The site considered here, on a DUF2442 domain-containing protein from Spirochaetales, mixes charged side chains with aliphatic and aromatic ones. A binder must cover the nonpolar surface while leaving the neighbouring charges either paired or in water. The binder in this series is a 126-residue nanobody (VHH). All structures and binding effects described are model predictions, not experimental findings.

Target sequence: MYIKDGICYAGELVPEIEVSSIKILDDGMLLVEFSTGETRLFDVTSLLGKGSAFAPLAKEENRLTAKVTHGFVSWLDGEIDIAPETLYAESFKYSKEDYA

Starting nanobody: QVQLVESGGALVQPGGSLRLSCAASGFTSRIIYMRWYRQAPGKEREWVAAIFIPNGSTTYEDSVKGRFTISRDDARNTVYLQMNSLKPEDTAVYYCAAKTFSIFYDSDEIRVKKHWGQGTQVTVSS

Here is the predicted structure of the unmutated complex.
């Protein structure tokens, strides 16, 4: 599964990953809980370099529309979305010891 | 204390090149992103380029792709913006920003902070 021009395509077998929940943090950061049991950090503004379909996410008001729908994260009532596998690959782990 | 110091802004002709620097000092929390923003007169500040410090990944706003390159010097805690093929619409004050990430031990509360430099003027005039 991959995203091209803001459209999610299915074209290969991949492990099933879903987003369970999100928390919107300051300055474009999301705390993302995945079906794997992991919680990871994602910077929404990193999508601005992935294509023009993500350009509306340059505005904070649009980033604040983030929600989980059927295991996907979307913005602007579904106009912009990202595959959970892509979100996982672009997020990073954190620990108290590394960031306290 | 915490400082971001931009330098390198200048007056250049269209088609010219310029390299901006942003030196970071005094940070006690880990920097996860260094970013360049710009603000033209009468306009909102807009994102230009970013580098994810832990692994060096870079991203760019569409209008500068292929013309601007963000890079870093880990030894000097400095990031650069190489600007080529400059256009009059690139005229702006360019700001460096650092995004830090920390976790409060007792509460697991996450704090994200953004720090700004004072800016450096880039003028591209015909």
């Amino acid at each position: 599964m991959y995203i091209k021009d803001g459209i999610c395509y299915a074209g290969e077998l991949v492990p099933e990953i879903e987003v369970s929940s999100i928390k919107i943090l300051d300055d474009g950061m999301l705390l993302v809980e995945f079906s794997t049991g992991e919680t990871r950090l994602f910077d929404v503004t990193s999508l601005l370099g992935k294509g023009s379909a993500f350009a509306p996410l340059a505005k904070e008001e649009n980033r604040l529309t983030a929600k989980v729908t059927h295991g996907f994260v979307s913005w602007l009532d579904g106009e912009i979305d990202i595959a959970p596998e892509t979100l996982y690959a672009e997020s990073f782990k954190y620990s108290k010891e590394d960031y306290a | 204390q915490v400082q971001l110091v931009e330098s390198g802004g200048a007056l250049v002709q269209p088609g010219g090149s310029l390299r901006l620097s942003c030196a970071a000092s005094g940070f006690t929390s880990r920097i996860i992103y260094m970013r360049w923003y710009r603000q033209a007169p009468g306009k909102e500040r807009e994102w230009v380029a970013a580098i994810f410090i832990p692994n060096g990944s870079t991203t760019y706003e569409d209008s500068v792709k292929g013309r601007f390159t963000i890079s870093r010097d880990d030894a000097r805690n400095t990031v650069y913006l190489q600007m080529n093929s400059l256009k009059p619409e690139d005229t702006a004050v360019y700001y460096c920003a650092a995004k830090t990430f920390s976790i409060f031990y007792d509460s697991d509360e996450i704090r994200v902070k953004k720090h700004w430099g004072q800016g450096t003027q880039v003028t591209v005039s015909s």

Residues are numbered sequentially along each chain, not by an antibody scheme. Each mutant carries one swap in the nanobody and is compared with the baseline, the best design up to that point, beginning with the starting sequence.

With R30S, the binder is predicted to grip the target less well. In the baseline, R30 of CDR1 lies against target D98 and Y99 and hydrogen-bonds to the D98 backbone. Serine is probably too short to do the same, although the mutant has no reliable pose in which to check this. R30 stays.

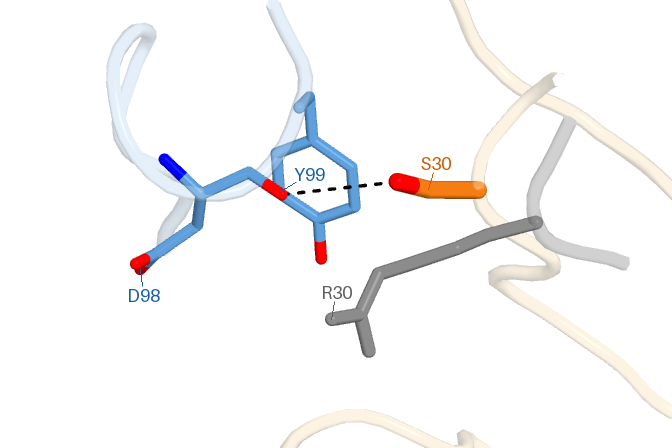
R30S near target D98 and Y99, with the old side chain in gray, the new one in orange and target residues in blue. The close-ups each come from a single predicted structure, whose polar contacts are dashed; the text counts only contacts that most of the models share.

With I32F, the modelled association with the target seems to deteriorate. I32, also in CDR1, rests against target M29 and Y99. The mutant cannot be placed with confidence, so it is only an inference that a rigid phenyl ring fits this space less well than a compact, branched chain. The swap is dropped.

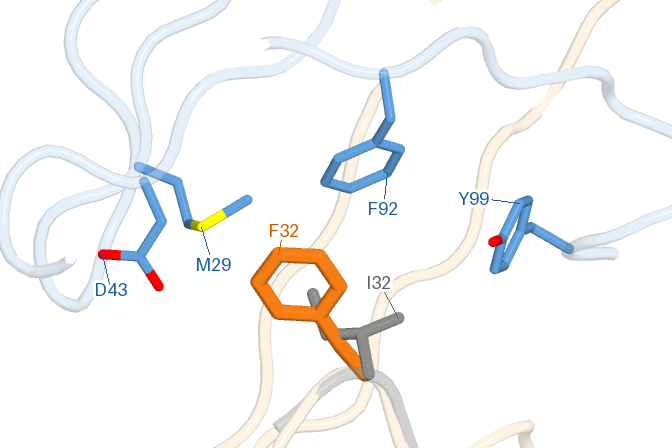
I32F, with the mutant laid onto the earlier design's pose, beside target M29, D43, F92 and Y99.

T59V appears to impair predicted binding. T59 in CDR2 only grazes target S46, and valine keeps its shape while replacing the hydroxyl with a methyl group. The hydroxyl may suit this polar edge, but the mutant's pose is too uncertain to show why. The baseline is unchanged.

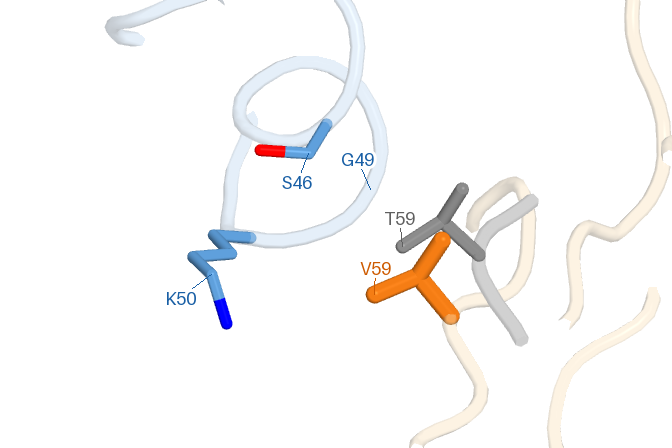
T59V with target S46, G49 and K50.

Against the target, V112Y is expected to make for a far worse binder. V112 in CDR3 sits against D26 and M29, both in strands of the target. No dependable pose emerges for the mutant, but a space that suits valine plausibly lacks room for a phenol ring. V112 is kept.

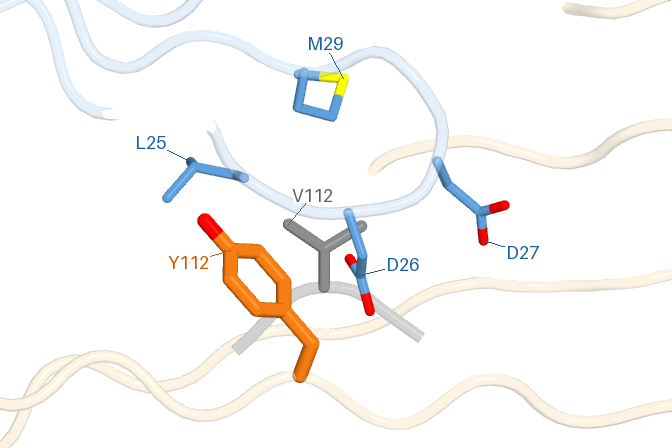
V112Y with target L25, D26, D27 and M29.

In the F101Q mutant, computed recognition of the target is far poorer than in the baseline. F101 in CDR3 meets a hydrophobic cluster formed by target L41, Y94 and Y99. Glutamine would bring a polar amide into that cluster, probably shedding water with little in return, though its placement is unresolved. The swap is not carried forward.

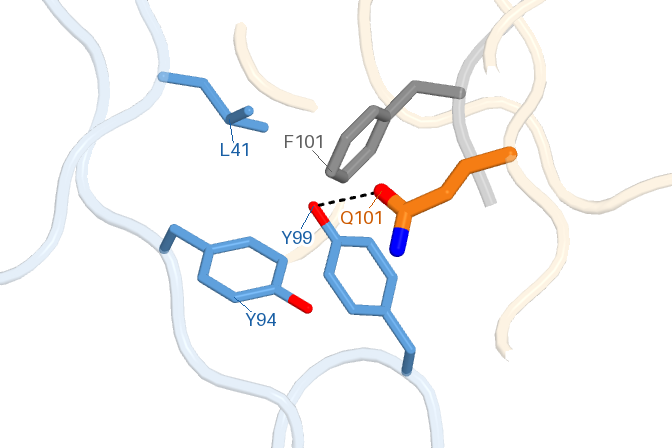
F101Q with target L41, Y94 and Y99.

The F104L mutant is predicted to bind more strongly than the baseline. F104 in CDR3 has no persistent contact with the target, and leucine merely brushes target K96. So marginal a contact does not explain the gain, which might instead involve the conformation of the loop. F104L becomes the baseline.

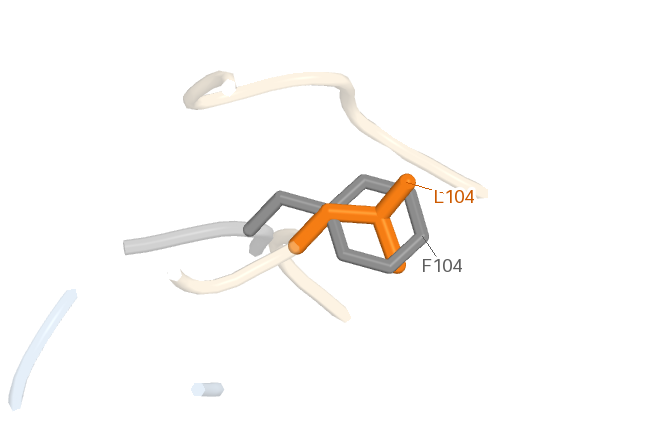
F104L, with no target residue close enough to be drawn.

With R35L, the binder is predicted to grip the target better. R35 in CDR1 forms a salt bridge with target D43 and a hydrogen bond to target T45, whereas leucine gives these up and only skims T45. Meanwhile, binder Y33 comes to rest on T45, and a hydrogen bond seen in the starting design, from framework K65 to the backbone of target G49, reappears. Because binder K99 also pairs with D43, the arginine may cost more to desolvate than it returns. The baseline is now F104L+R35L.

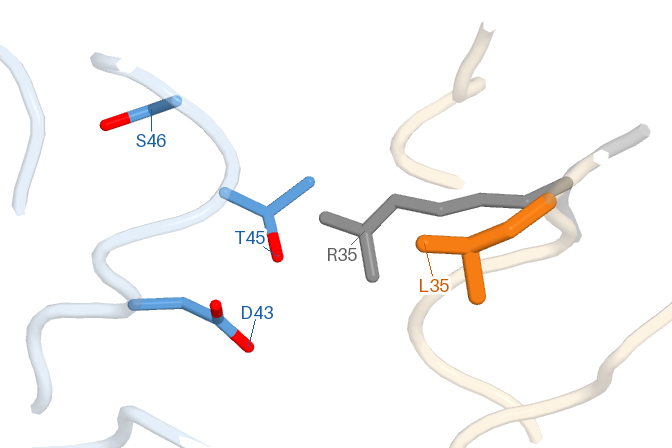
R35L with target D43, T45 and S46.

With I110V, the modelled association seems to deteriorate sharply. In the baseline, I110 of CDR3 spans target L25, L31 and Y94, but valine reaches only L25. Other contacts rearrange: binder I32 trades target M29 for F92, for example, and binder Y33 leaves target T45. The extra carbon of isoleucine appears necessary to fill this hydrophobic patch, and I110 stays.

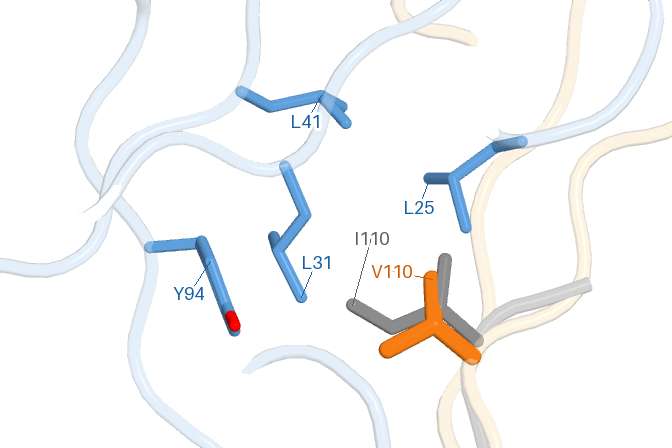
I110V with target L25, L31, L41 and Y94.

F52Y appears to impair binding in the model. Either ring at this CDR2 position lies against target F92, although in the mutant binder I110 loses touch with target Y94. The added hydroxyl gains no hydrogen bond to the target, and the local contacts do not otherwise account for the decline. Phenylalanine is retained.

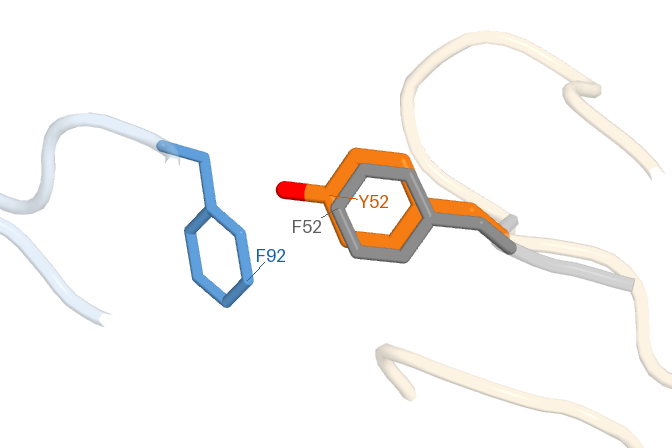
F52Y with target F92.

K114R is expected to make for a worse binder. Arginine preserves the packing and the salt bridge that this CDR3 lysine makes with target D27, but binder Y33 no longer lies against target T45, nor binder K99 against target D43. The broader guanidinium group may satisfy the charge while unsettling the fit elsewhere. The baseline keeps K114.

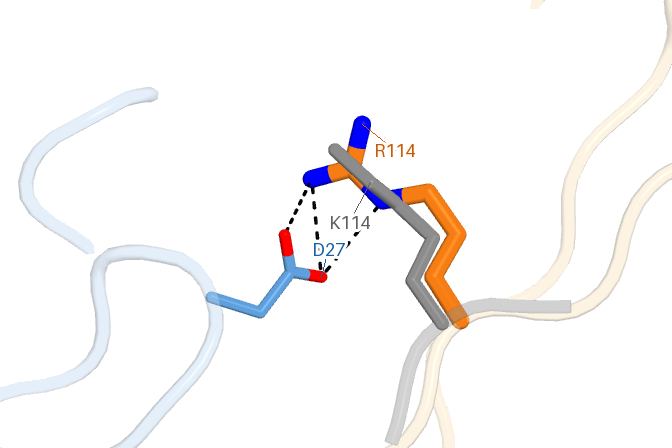
K114R with target D27.

In the I103W mutant, predicted recognition is far poorer than in the baseline. I103 in CDR3 nestles among target Y94, K96 and Y99, and its backbone hydrogen-bonds to that of Y99. Tryptophan retains Y94 and K96 but loses Y99 altogether. The whole pose shifts, with binder Y33 moving from target D43 and T45 to M29 and F92. The indole is probably too large to let the backbones pair, and the swap is dropped.

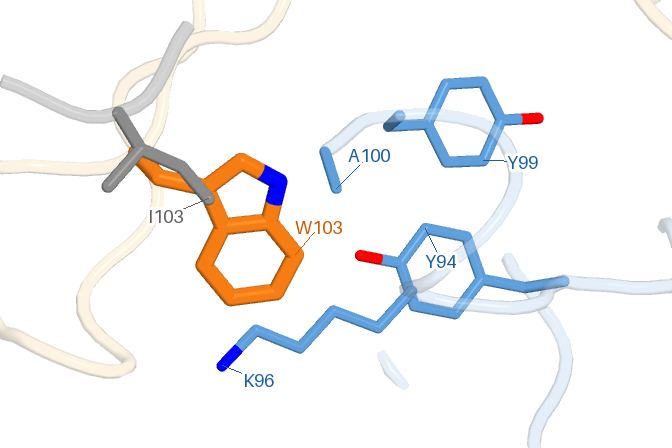
I103W, with the old binder laid onto the new pose, beside target Y94, K96, Y99 and A100.

The T59Q mutant is computed to bind more weakly than the baseline. By this stage T59 rests against target S46, as does glutamine, but the packing of binder Y33 on target T45 and of binder K99 on target D43 is lost. Taken with T59V, this suggests a preference for a side chain that is both small and polar. T59 stays.

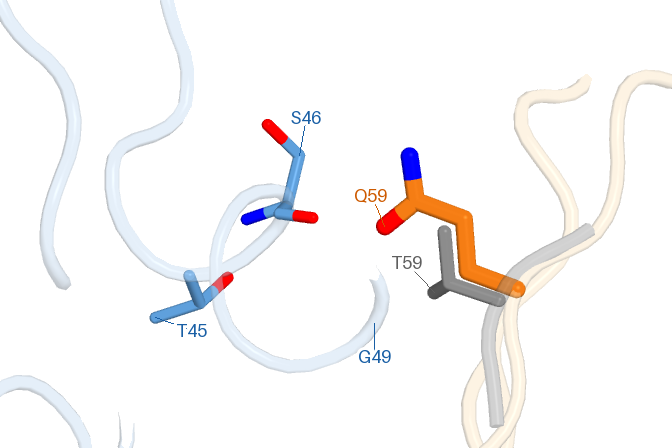
T59Q with target T45, S46 and G49.

With V112K, the binder is predicted to grip the target far less well. Lysine could in principle pair with target D26, which valine touches along with M29, yet the mutant yields no trustworthy pose. As with tyrosine, a longer and more polar side chain seems ill suited to a close nonpolar contact. Valine is again retained.

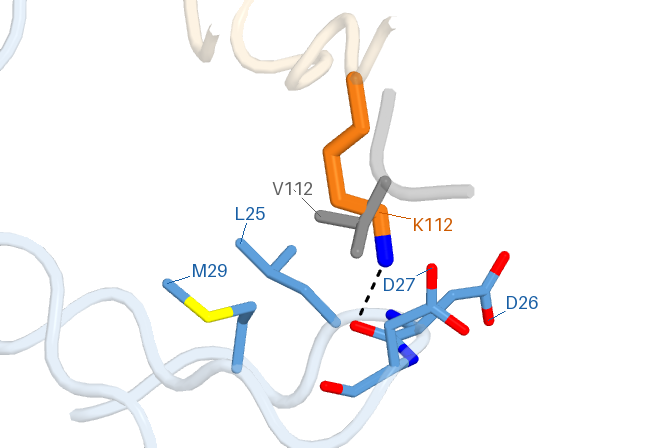
V112K with target L25, D26, D27 and M29.

With Y33Q, the computed association seems to deteriorate greatly. The ring of Y33 in CDR1 covers target D43 and T45, and glutamine replaces that packing with a hydrogen bond to D43. Binder K99 and I110 also lose their packing against target D43 and Y94, respectively. The new bond apparently cannot make up for a broad aromatic face, so Y33 remains.

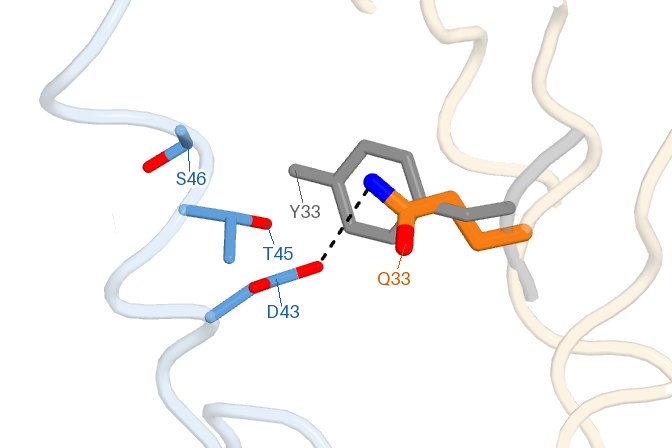
Y33Q with target D43, T45 and S46.

K114A appears to impair predicted binding severely. Alanine still touches target D27 and hydrogen-bonds to it through the binder backbone, but the salt bridge is gone, and binder K99 loses its own salt bridge to D27 as well. Alongside the milder decline with K114R, this suggests that positive charge matters most here and that lysine presents it best. The baseline stands.

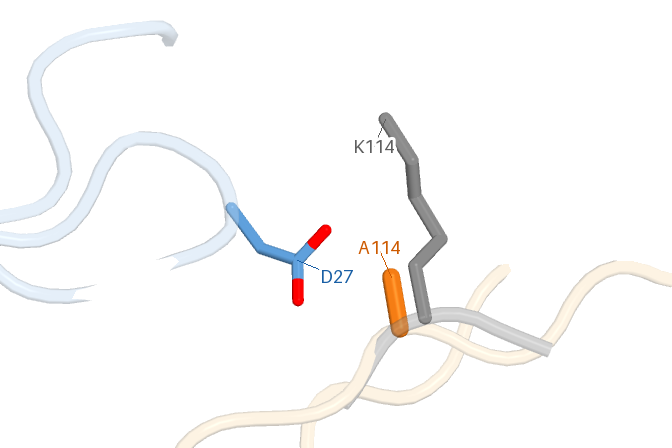
K114A with target D27.

Against the target, R30W is expected to make for a far worse binder. Tryptophan reproduces the hydrogen bond to the backbone of target D98 and the packing against D98 and Y99, so the local contacts do not explain the drop. Farther off, binder I32, Y33 and K99 lose packing against target M29, T45 and D43, respectively. Since serine also fares worse, arginine's combination of reach, flexibility and charge may be what counts. R30 is kept.

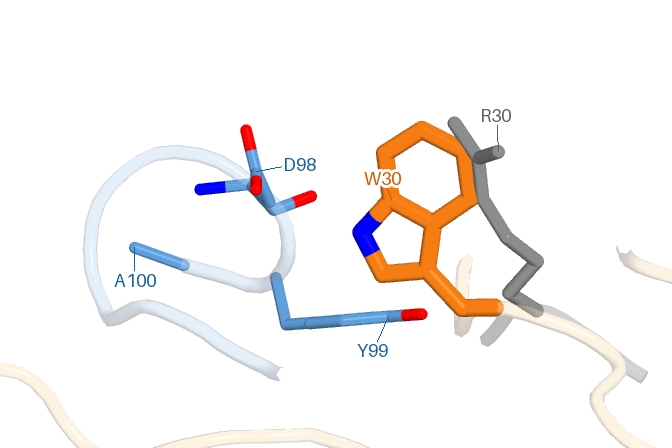
R30W with target D98, Y99 and A100.

In the F101I mutant, modelled recognition of the target is improved over the baseline. Isoleucine keeps the contact with target Y99 but exchanges L41 and Y94 for M29 and F92. Binder I32 gives up target M29, while binder V112 gains target L25. Read with F101Q, the result suggests that this position needs a hydrophobic side chain but not an aromatic one, and that a branched chain fits better. F101I joins the baseline.

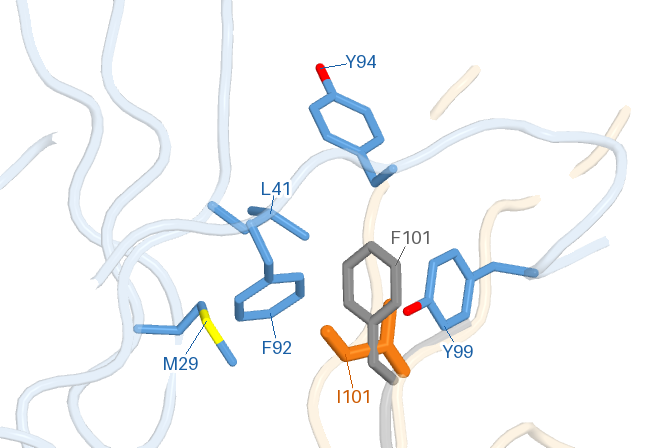
F101I with target M29, L41, F92, Y94 and Y99.

The L35H mutant is predicted to bind more weakly than this baseline. Leucine lightly touches target T45, and histidine adds only a glancing contact with target D43. Binder Y33 loses T45, and target M29 passes from binder I101 to I32 and K99. Arginine and histidine each rank below leucine, and with each the Y33 contact with T45 is absent, so leucine may help by positioning that ring. L35 stays.

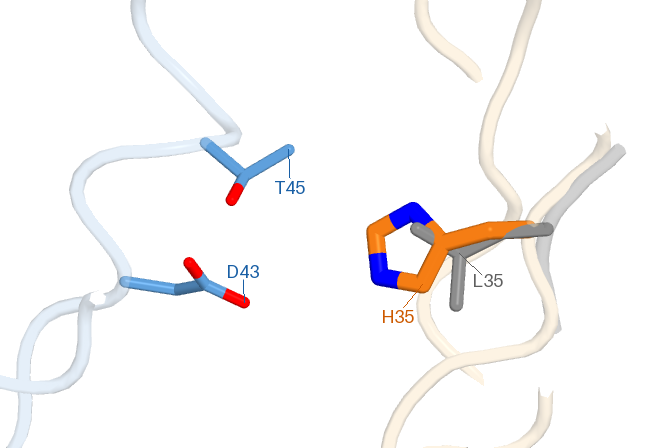
L35H with target D43 and T45.

The highest-ranked design in the series is R35L+F101I+F104L. It is predicted to bind far better than the starting nanobody, and its interface is modelled with confidence.

Final nanobody: QVQLVESGGALVQPGGSLRLSCAASGFTSRIIYMLWYRQAPGKEREWVAAIFIPNGSTTYEDSVKGRFTISRDDARNTVYLQMNSLKPEDTAVYYCAAKTISILYDSDEIRVKKHWGQGTQVTVSS

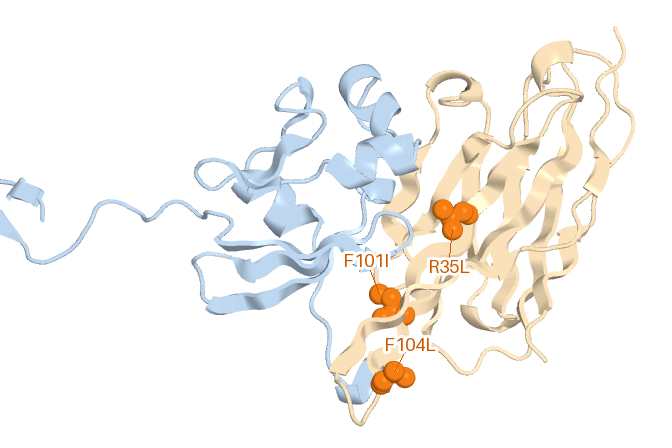
The whole final complex, with the target in pale blue, the binder in pale orange and the side chains that differ from the start as orange spheres.

For this target, the predictions favor a binder whose CDR3 lays branched aliphatic side chains across the nonpolar surface. Binder I101 meets target M29, F92 and Y99, while I103 packs beside target Y94 and K96 and pairs with the Y99 backbone. Binder I110 spans target L25, L31 and Y94, and V112 fits against target L25, D26 and M29.

Around this core, the favored design pairs binder K114 with target D27, binder K99 with target D27 and D43, and binder D108 with target K96, although positions 99 and 108 are not varied here. It also sets R30 against the backbone of target D98, the Y33 ring over target D43 and T45, F52 against target F92, and the small, polar T59 beside target S46. Leucine is preferred at binder positions 35 and 104 despite little direct contact.

The predictions weigh most heavily against tryptophan at binder positions 30 and 103, a large or charged residue at 112, glutamine at 33 or 101, a shorter chain at 110, and loss of the charge at 114. Even conservative swaps such as F52Y and K114R are disfavored, and a hydrogen bond or salt bridge to target D43 is not expected to help when it comes at the expense of packing.